Mutating a minibinder against bacterial corrinoid adenosyltransferase

Target sequence: MSRLYTGTGDGGQTSLLVGGRISKADPRVESYGTVDELNVAIGLARVQAAQSIPPSKQRDAMLETLNSIQDALIRLAADLASGGKGPVSLCEQDVSAIEGEIDSITAELPALSNFLLPGVTSSEITFHQCRVVCRRAERRVAALPDNPPHHGLVYLNRLSDLMFTMARLSIQLEGASPRVWRPAPKTS

Starting binder: DRRERRREIRESLEENAEAVVYLVLELHAQGFSNEEILREVVRRFPGLDGDPETLDIAYESYYKLV

Computed backbone of the complex, before any changes:
Amino acid sequence: MSRLYTGTGDGGQTSLLVGGRISKADPRVESYGTVDELNVAIGLARVQAAQSIPPSKQRDAMLETLNSIQDALIRLAADLASGGKGPVSLCEQDVSAIEGEIDSITAELPALSNFLLPGVTSSEITFHQCRVVCRRAERRVAALPDNPPHHGLVYLNRLSDLMFTMARLSIQLEGASPRVWRPAPKTS
Amino acid sequence: DRRERRREIRESLEENAEAVVYLVLELHAQGFSNEEILREVVRRFPGLDGDPETLDIAYESYYKLV
Repeated sequence: MSRLYTGTGDGGQTSLLVGGRISKADPRVESYGTVDELNVAIGLARVQAAQSIPPSKQRDAMLETLNSIQDALIRLAADLASGGKGPVSLCEQDVSAIEGEIDSITAELPALSNFLLPGVTSSEITFHQCRVVCRRAERRVAALPDNPPHHGLVYLNRLSDLMFTMARLSIQLEGASPRVWRPAPKTS
Repeated sequence: DRRERRREIRESLEENAEAVVYLVLELHAQGFSNEEILREVVRRFPGLDGDPETLDIAYESYYKLV
């Protein structure tokens, strides 16, 4: 009996690993997949902000910033997917723009005097979802084994700060009050 | 100028940020006032000053750690 067919498939890995295919659990796939997930979360926050926050110059500026973030996240995901060899990337100016937005919005907010509990308004909670997804995206990009894109990592780090700041701004623009964590009463 | 002050405080916190946040968390959870917490933070981390913005930044920084 011939055994010709038993030898060609015995590796079992040709359909799984051999021939240049990449596992979906590959850190690179996780990195740009999570950046894509973040972009979707930003889109949801943008829709909620447009519906829930009363019209104002600050709301319109927030929506424009969210548009710019989605542009940056498309470029970052493409950069990650190409292994840094494609035509687009993030630069220092993308980071500086985020930092400027954080500072501008923070100037309009009162000082924190408590830890905050998320979940005051629908717009605010979607910004918190963006914040935590962004932190996971940062971890996935940081896990890349060689030369993670520097400006991409810094951008994601700053973007999570901006999402926290926008969540706070959303509460203020809607005329609501933040929820604070109440510690157990001190007995002495 | 608040922006500049906050940047200086963040720089002063840089290497101690995690420790300061956990101290603030511990004392806040025990019900100490912000004034009492700030005093203890400055006592344990003498490179920080008693600017109330220090606690604002510490409360904010919790969300960067978790």

All structures and binding outcomes here are computed, and none has been checked by experiment.

Round 1. The first mutation is Q30N, in helix 2 of the binder, where Q30 only grazes the target's K186. Predicted binding is about the same as for the starting design, which remains the reference (the best design so far). N30 still grazes K186, and binder H28 gains a hydrogen bond to target N114. Shortening an amide this peripheral probably changes little.

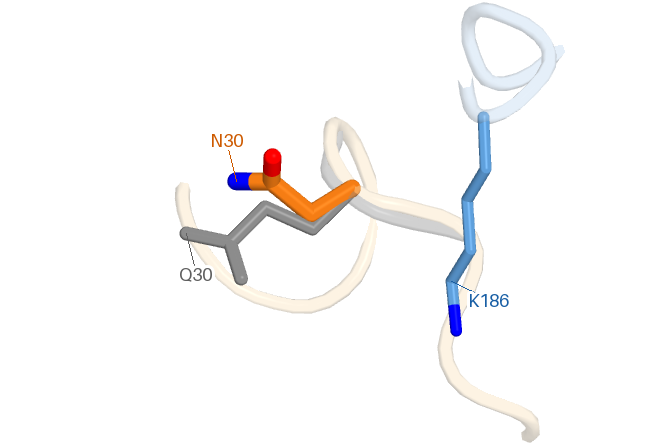
Q30N beside target K186, with the old side chain gray, the new one orange and target residues blue. Each close-up shows one of several predicted models, with close polar atoms joined by dashes; the text follows the consensus of the predictions, so the two can differ.

Round 2. D56Y+L65W changes helix 4. D56 rests against target A111 and hydrogen-bonds to the backbone of L112, while L65 brushes target R135. The pair is predicted to weaken binding and is dropped. The variant cannot be placed reliably on the target, so its contacts are unknown. A large ring may not fit so near the target backbone at 56, but either mutation could be responsible.

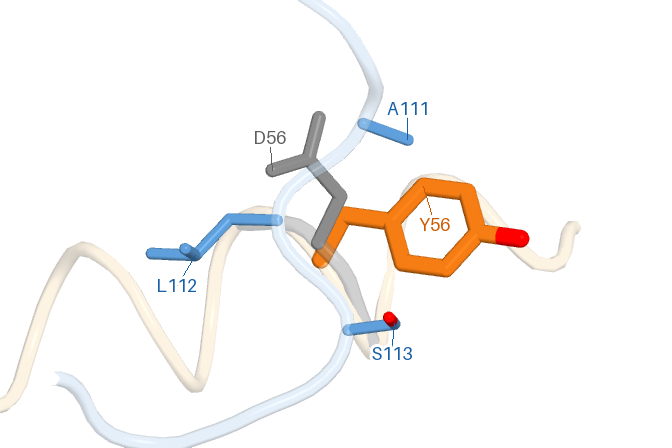
D56Y with target A111, L112 and S113.

Round 3. F32L alters the binder loop after helix 2, where F32 lies against target K186. It is expected to make little difference, and the reference stays. L32 has no lasting target contact, and the bond from binder H28 to target N114 appears again. The ring's contact with a flexible lysine seems dispensable.

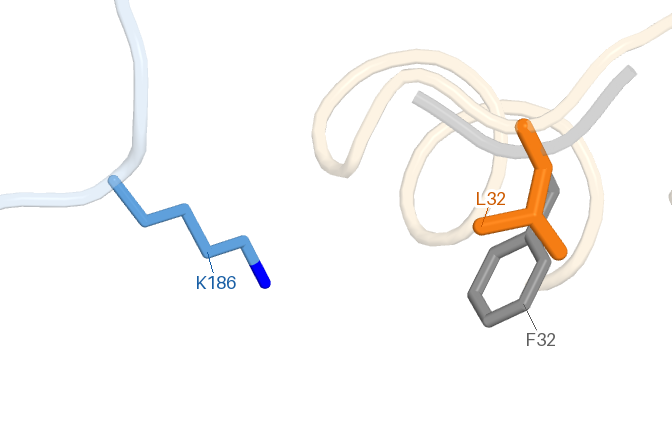
F32L next to target K186.

Round 4. In helix 4, Y59K+K64R replaces a tyrosine lying along target L112, S113, N114 and F115, and a lysine that forms a salt bridge with target D161 and accepts a hydrogen bond from R135 through its backbone. This variant is predicted to bind far worse and is discarded. No dependable pose emerges. Trading a broad aromatic surface for a flexible, charged chain at 59 is a plausible cause, though K64R may contribute.

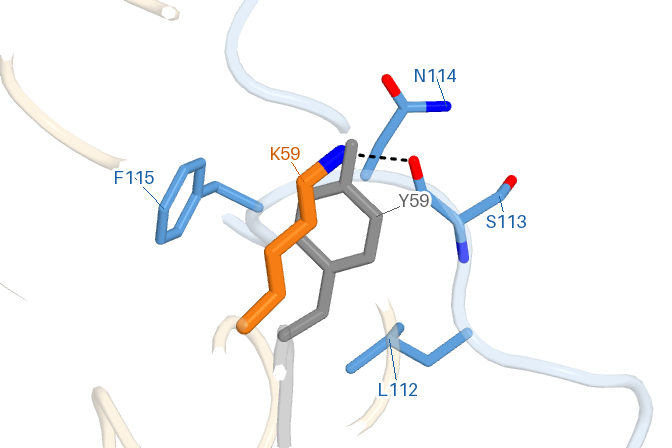
Y59K with target L112, S113, N114 and F115.

Round 5. R6G+F32H changes R6, which lightly touches target T106 from helix 1, and F32, the neighbor of target K186. The combination is expected to hurt and is not kept. Its position on the target is uncertain, leaving no contacts to interpret. Glycine could destabilize helix 1, but its effect cannot be separated from the histidine's.

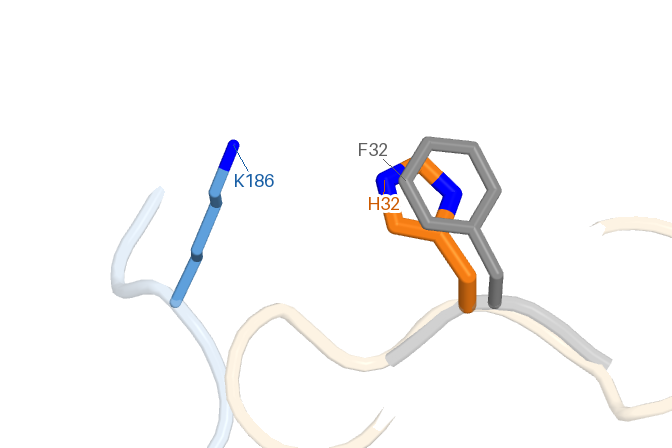
F32H near target K186.

Round 6. A29S adds a hydroxyl to a helix 2 residue that sits against target W181. Predicted binding is essentially unchanged, so the reference stands. S29 keeps the W181 contact, suggesting that either small side chain fits beside the indole.

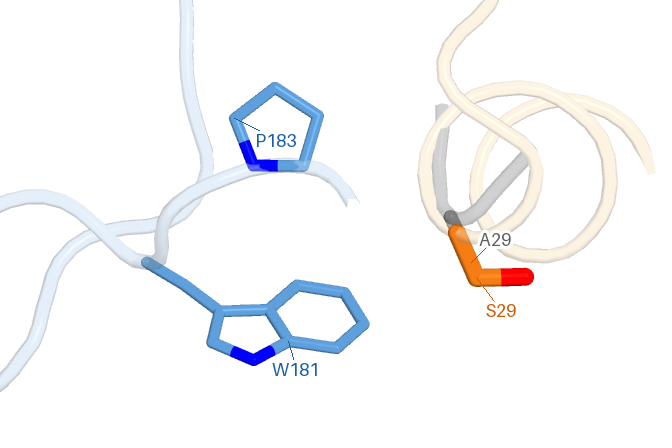
A29S with target W181 and P183.

Round 7. D56S replaces the helix 4 aspartate that meets target A111 and the L112 backbone. It is predicted to strengthen binding and becomes the reference. S56 keeps the A111 contact and the hydrogen bond, and now also nestles against L112, as does binder E60. A small, neutral hydroxyl probably suits this uncharged loop better than a carboxylate, which is costly to strip of water. The bond from binder H28 to target N114 also forms, but it brought no predicted gain in rounds 1 and 3.

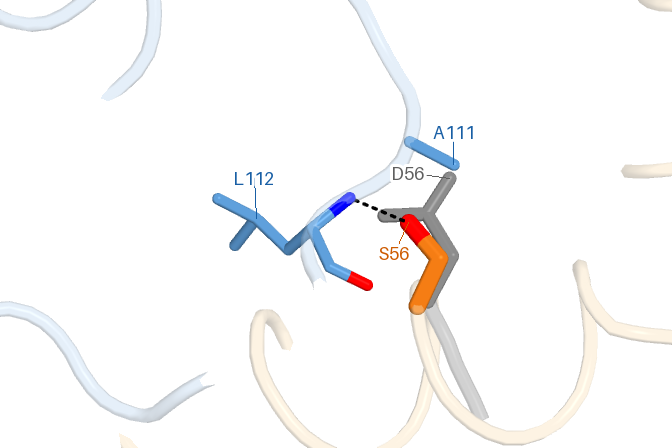
D56S with target A111 and L112.

Round 8. E60Q+Y63L changes the middle and end of helix 4. E60 touches target L112, while Y63 lies against target L116, R131 and F164 and hydrogen-bonds to the L116 backbone. The pair is expected to hurt badly and is set aside. Q60 contacts F164 instead of L112. L63 still reaches R131 and F164 but loses L116 altogether. Leucine has neither tyrosine's reach nor its hydroxyl, which makes it the likelier cause, although it is not tested alone.

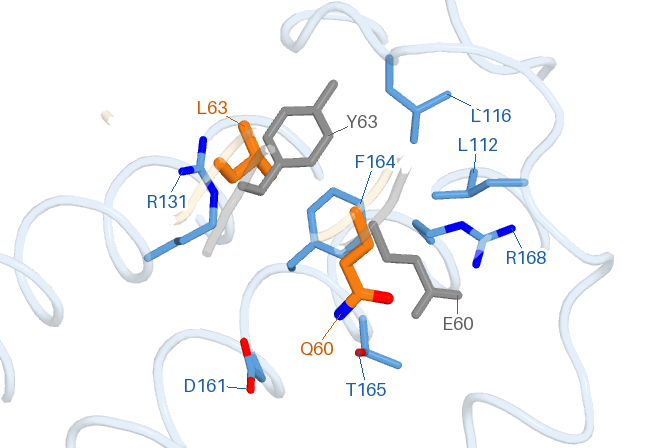
E60Q+Y63L among target L112, L116, R131 and F164.

Round 9. N34H+K64R replaces N34 in helix 3, which hydrogen-bonds to the backbone of target S113, and K64, which engages target D161 and R135. The variant is predicted to bind worse and is not adopted. H34 touches S113 without the hydrogen bond. R64 keeps the salt bridge and its backbone bond to R135 but no longer lies snugly against D161, and binder E60 loses target L112. Poorer geometry at either mutated site could explain the result.

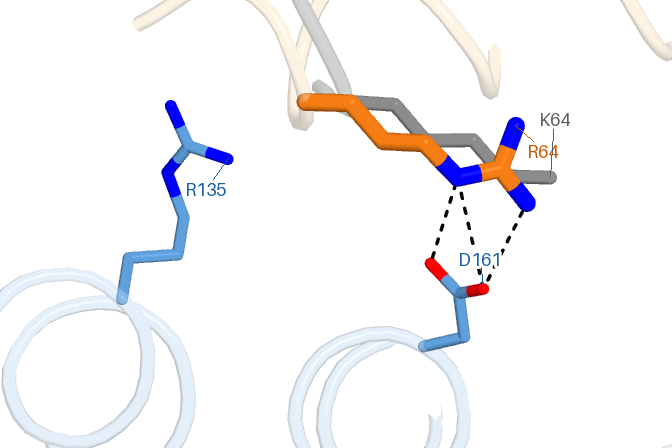
K64R with target R135 and D161.

Round 10. E53I+L65F changes helix 4 residues that only skim the target, E53 at A111 and L65 at R135. Together they are predicted to weaken binding, so the reference holds. I53 makes no steady contact, and F65 still only skims R135. Farther away, binder R2 loses its hydrogen bonds to the backbone of target T106 and L109. That loss may matter, but the local contacts do not explain how it arises.

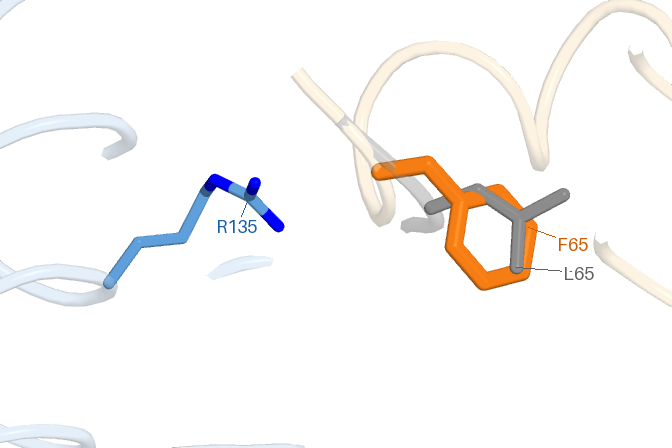
L65F beside target R135.

Round 11. R2Q replaces the helix 1 arginine that bonds to the backbone of target T106 and L109. The mutation is expected to hurt and is dropped. Q2 finds no lasting partner, and binder S56 loses its close fit against target L112, though not its hydrogen bond. Arginine's length and guanidinium group probably let it reach carbonyls at the end of the target helix in a way glutamine cannot.

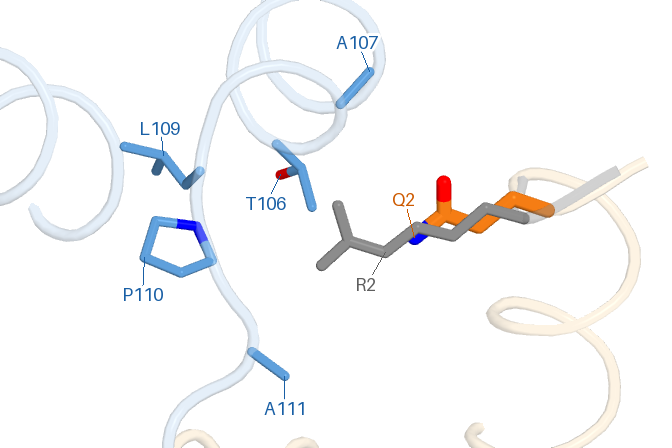
R2Q with target T106, A107, L109, P110 and A111.

Round 12. Next door, R3I replaces an arginine that leans on target D103 and forms a salt bridge with it. This design is predicted to bind better and takes over as the reference. I3 gives up the salt bridge but covers D103, T106 and A107. Compact hydrophobic contact with the threonine and alanine methyl groups seems to be worth more here than the charge pair.

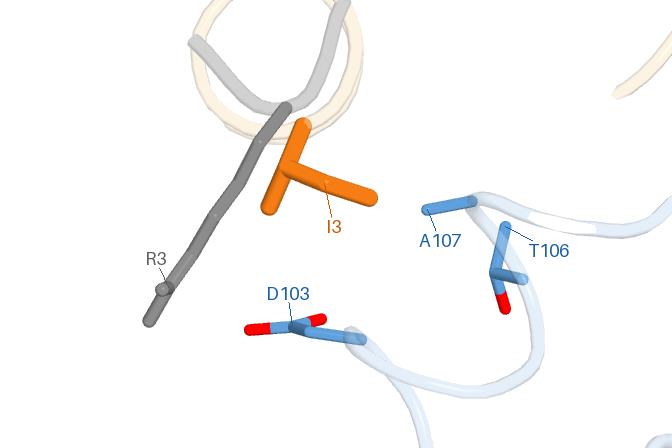
R3I with target D103, T106 and A107.

Round 13. R6I+L65V changes R6, which in this reference rests on target T106, and L65, still at the fringe of target R135. The pair is expected to help, and both mutations are carried forward. I6 and V65 make only glancing contact with those same residues. Binder R7 gains a salt bridge with target D103, while binder E36 loses one with target K186 and binder E60 leaves target L112. Renewed charge pairing at D103 may be the benefit, but neither mutation can be credited alone.

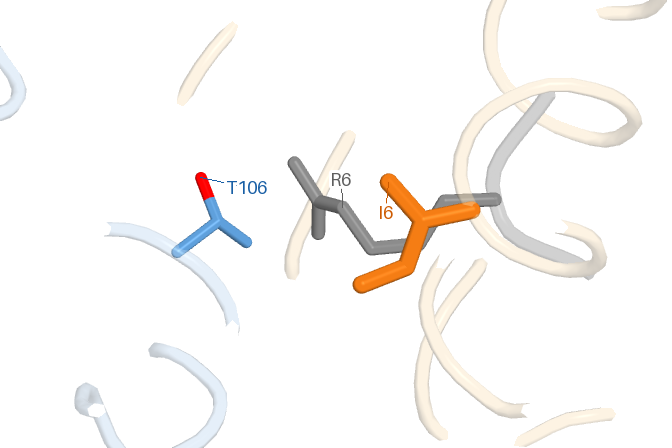
R6I next to target T106.

Round 14. R44Q+E60A changes R44 in helix 3, which has no persistent target contact, and E60, now against target F164. The predicted effect is neutral, and the reference is retained. Q44 stays clear of the target and A60 still touches F164, so the carboxylate at 60 appears unnecessary. Elsewhere, binder H28 settles against target N114, binder K64 hydrogen-bonds to target N157, and the backbone of binder Y63 loses its bond to target R135. Tolerance at 60 adds to the suspicion on Y63L in round 8.

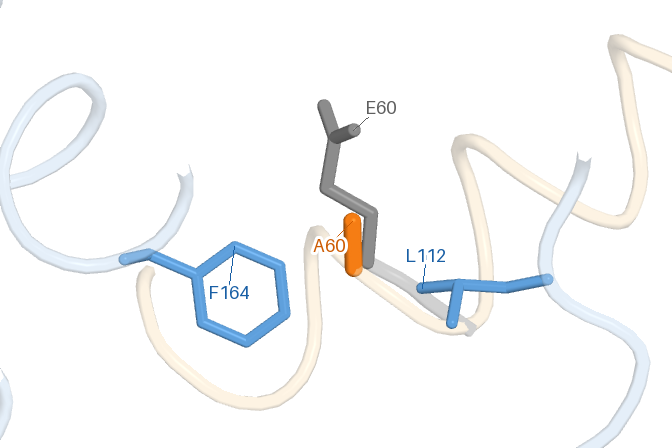
E60A with target L112 and F164.

Round 15. R39A trims another helix 3 arginine with no regular partner on the target. It is expected to neither help nor hurt, and is not taken up. A39 makes no steady contact either, consistent with a position outside the interface.

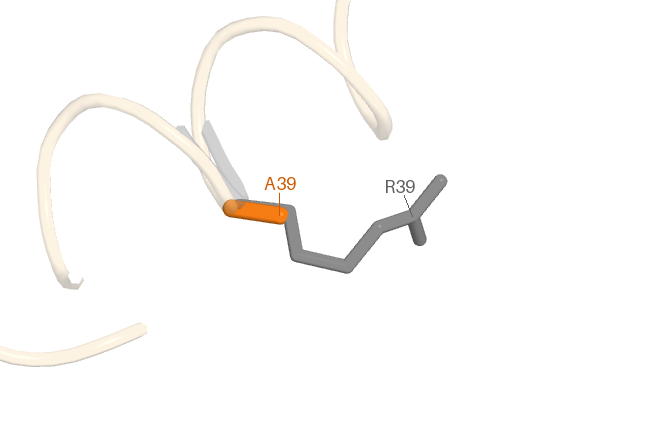
R39A, with no target residue close enough to draw.

Round 16. H28N+F32Y changes helix 2 and the following loop. H28 lies against target F115, W181 and P183 and hydrogen-bonds to N114 and the W181 backbone, whereas F32 no longer holds any target contact. The pair is predicted to weaken binding sharply and is discarded. No trustworthy pose is obtained. Asparagine can hydrogen-bond but lacks the ring to fill this aromatic site, so H28N is the stronger suspect, though F32Y is not ruled out.

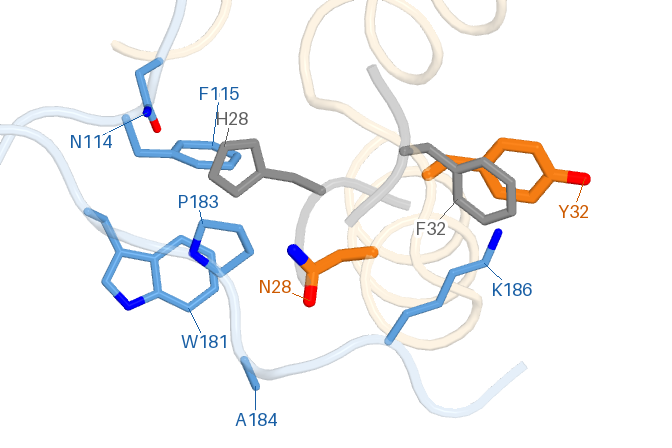
H28N+F32Y overlaid on the reference pose, with target N114, F115, W181, P183 and K186.

The best design overall is the one from round 13, carrying R3I+R6I+D56S+L65V. It has a confidently modelled interface and is predicted to bind far better than the starting design.

Final binder: DRIERIREIRESLEENAEAVVYLVLELHAQGFSNEEILREVVRRFPGLDGDPETLSIAYESYYKVV

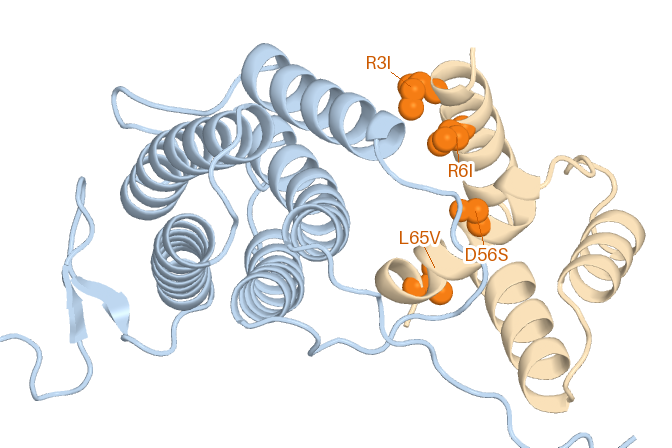
The final complex, with the target pale blue, the binder pale orange and the side chains that differ from the start as orange spheres.

The predictions favor a binder that follows the target loop from A111 to L116 with aromatic surfaces and hydrogen bonds to its backbone. Binder V24, L25, H28, Y59 and Y62 surround target F115, with L25 and H28 also meeting W181, while Y63 spans target L116, R131 and F164. Binder N34 and a small, neutral S56 supply polar contacts to that loop, and K64 pairs with target D161. In helix 1, the predictions favor arginine at 2 for the target backbone, isoleucine at 3 for target T106 and A107, and room for R7 to pair with target D103.

Binder positions 29, 30, 32, 39, 44 and 60 each tolerate at least one substitution. R2Q is best avoided. So, more tentatively, are removing the rings at 28, 59 or 63, bulky aromatics at 56 or 65, glycine at 6, and N34H or K64R, since these were only tried in pairs predicted to bind worse.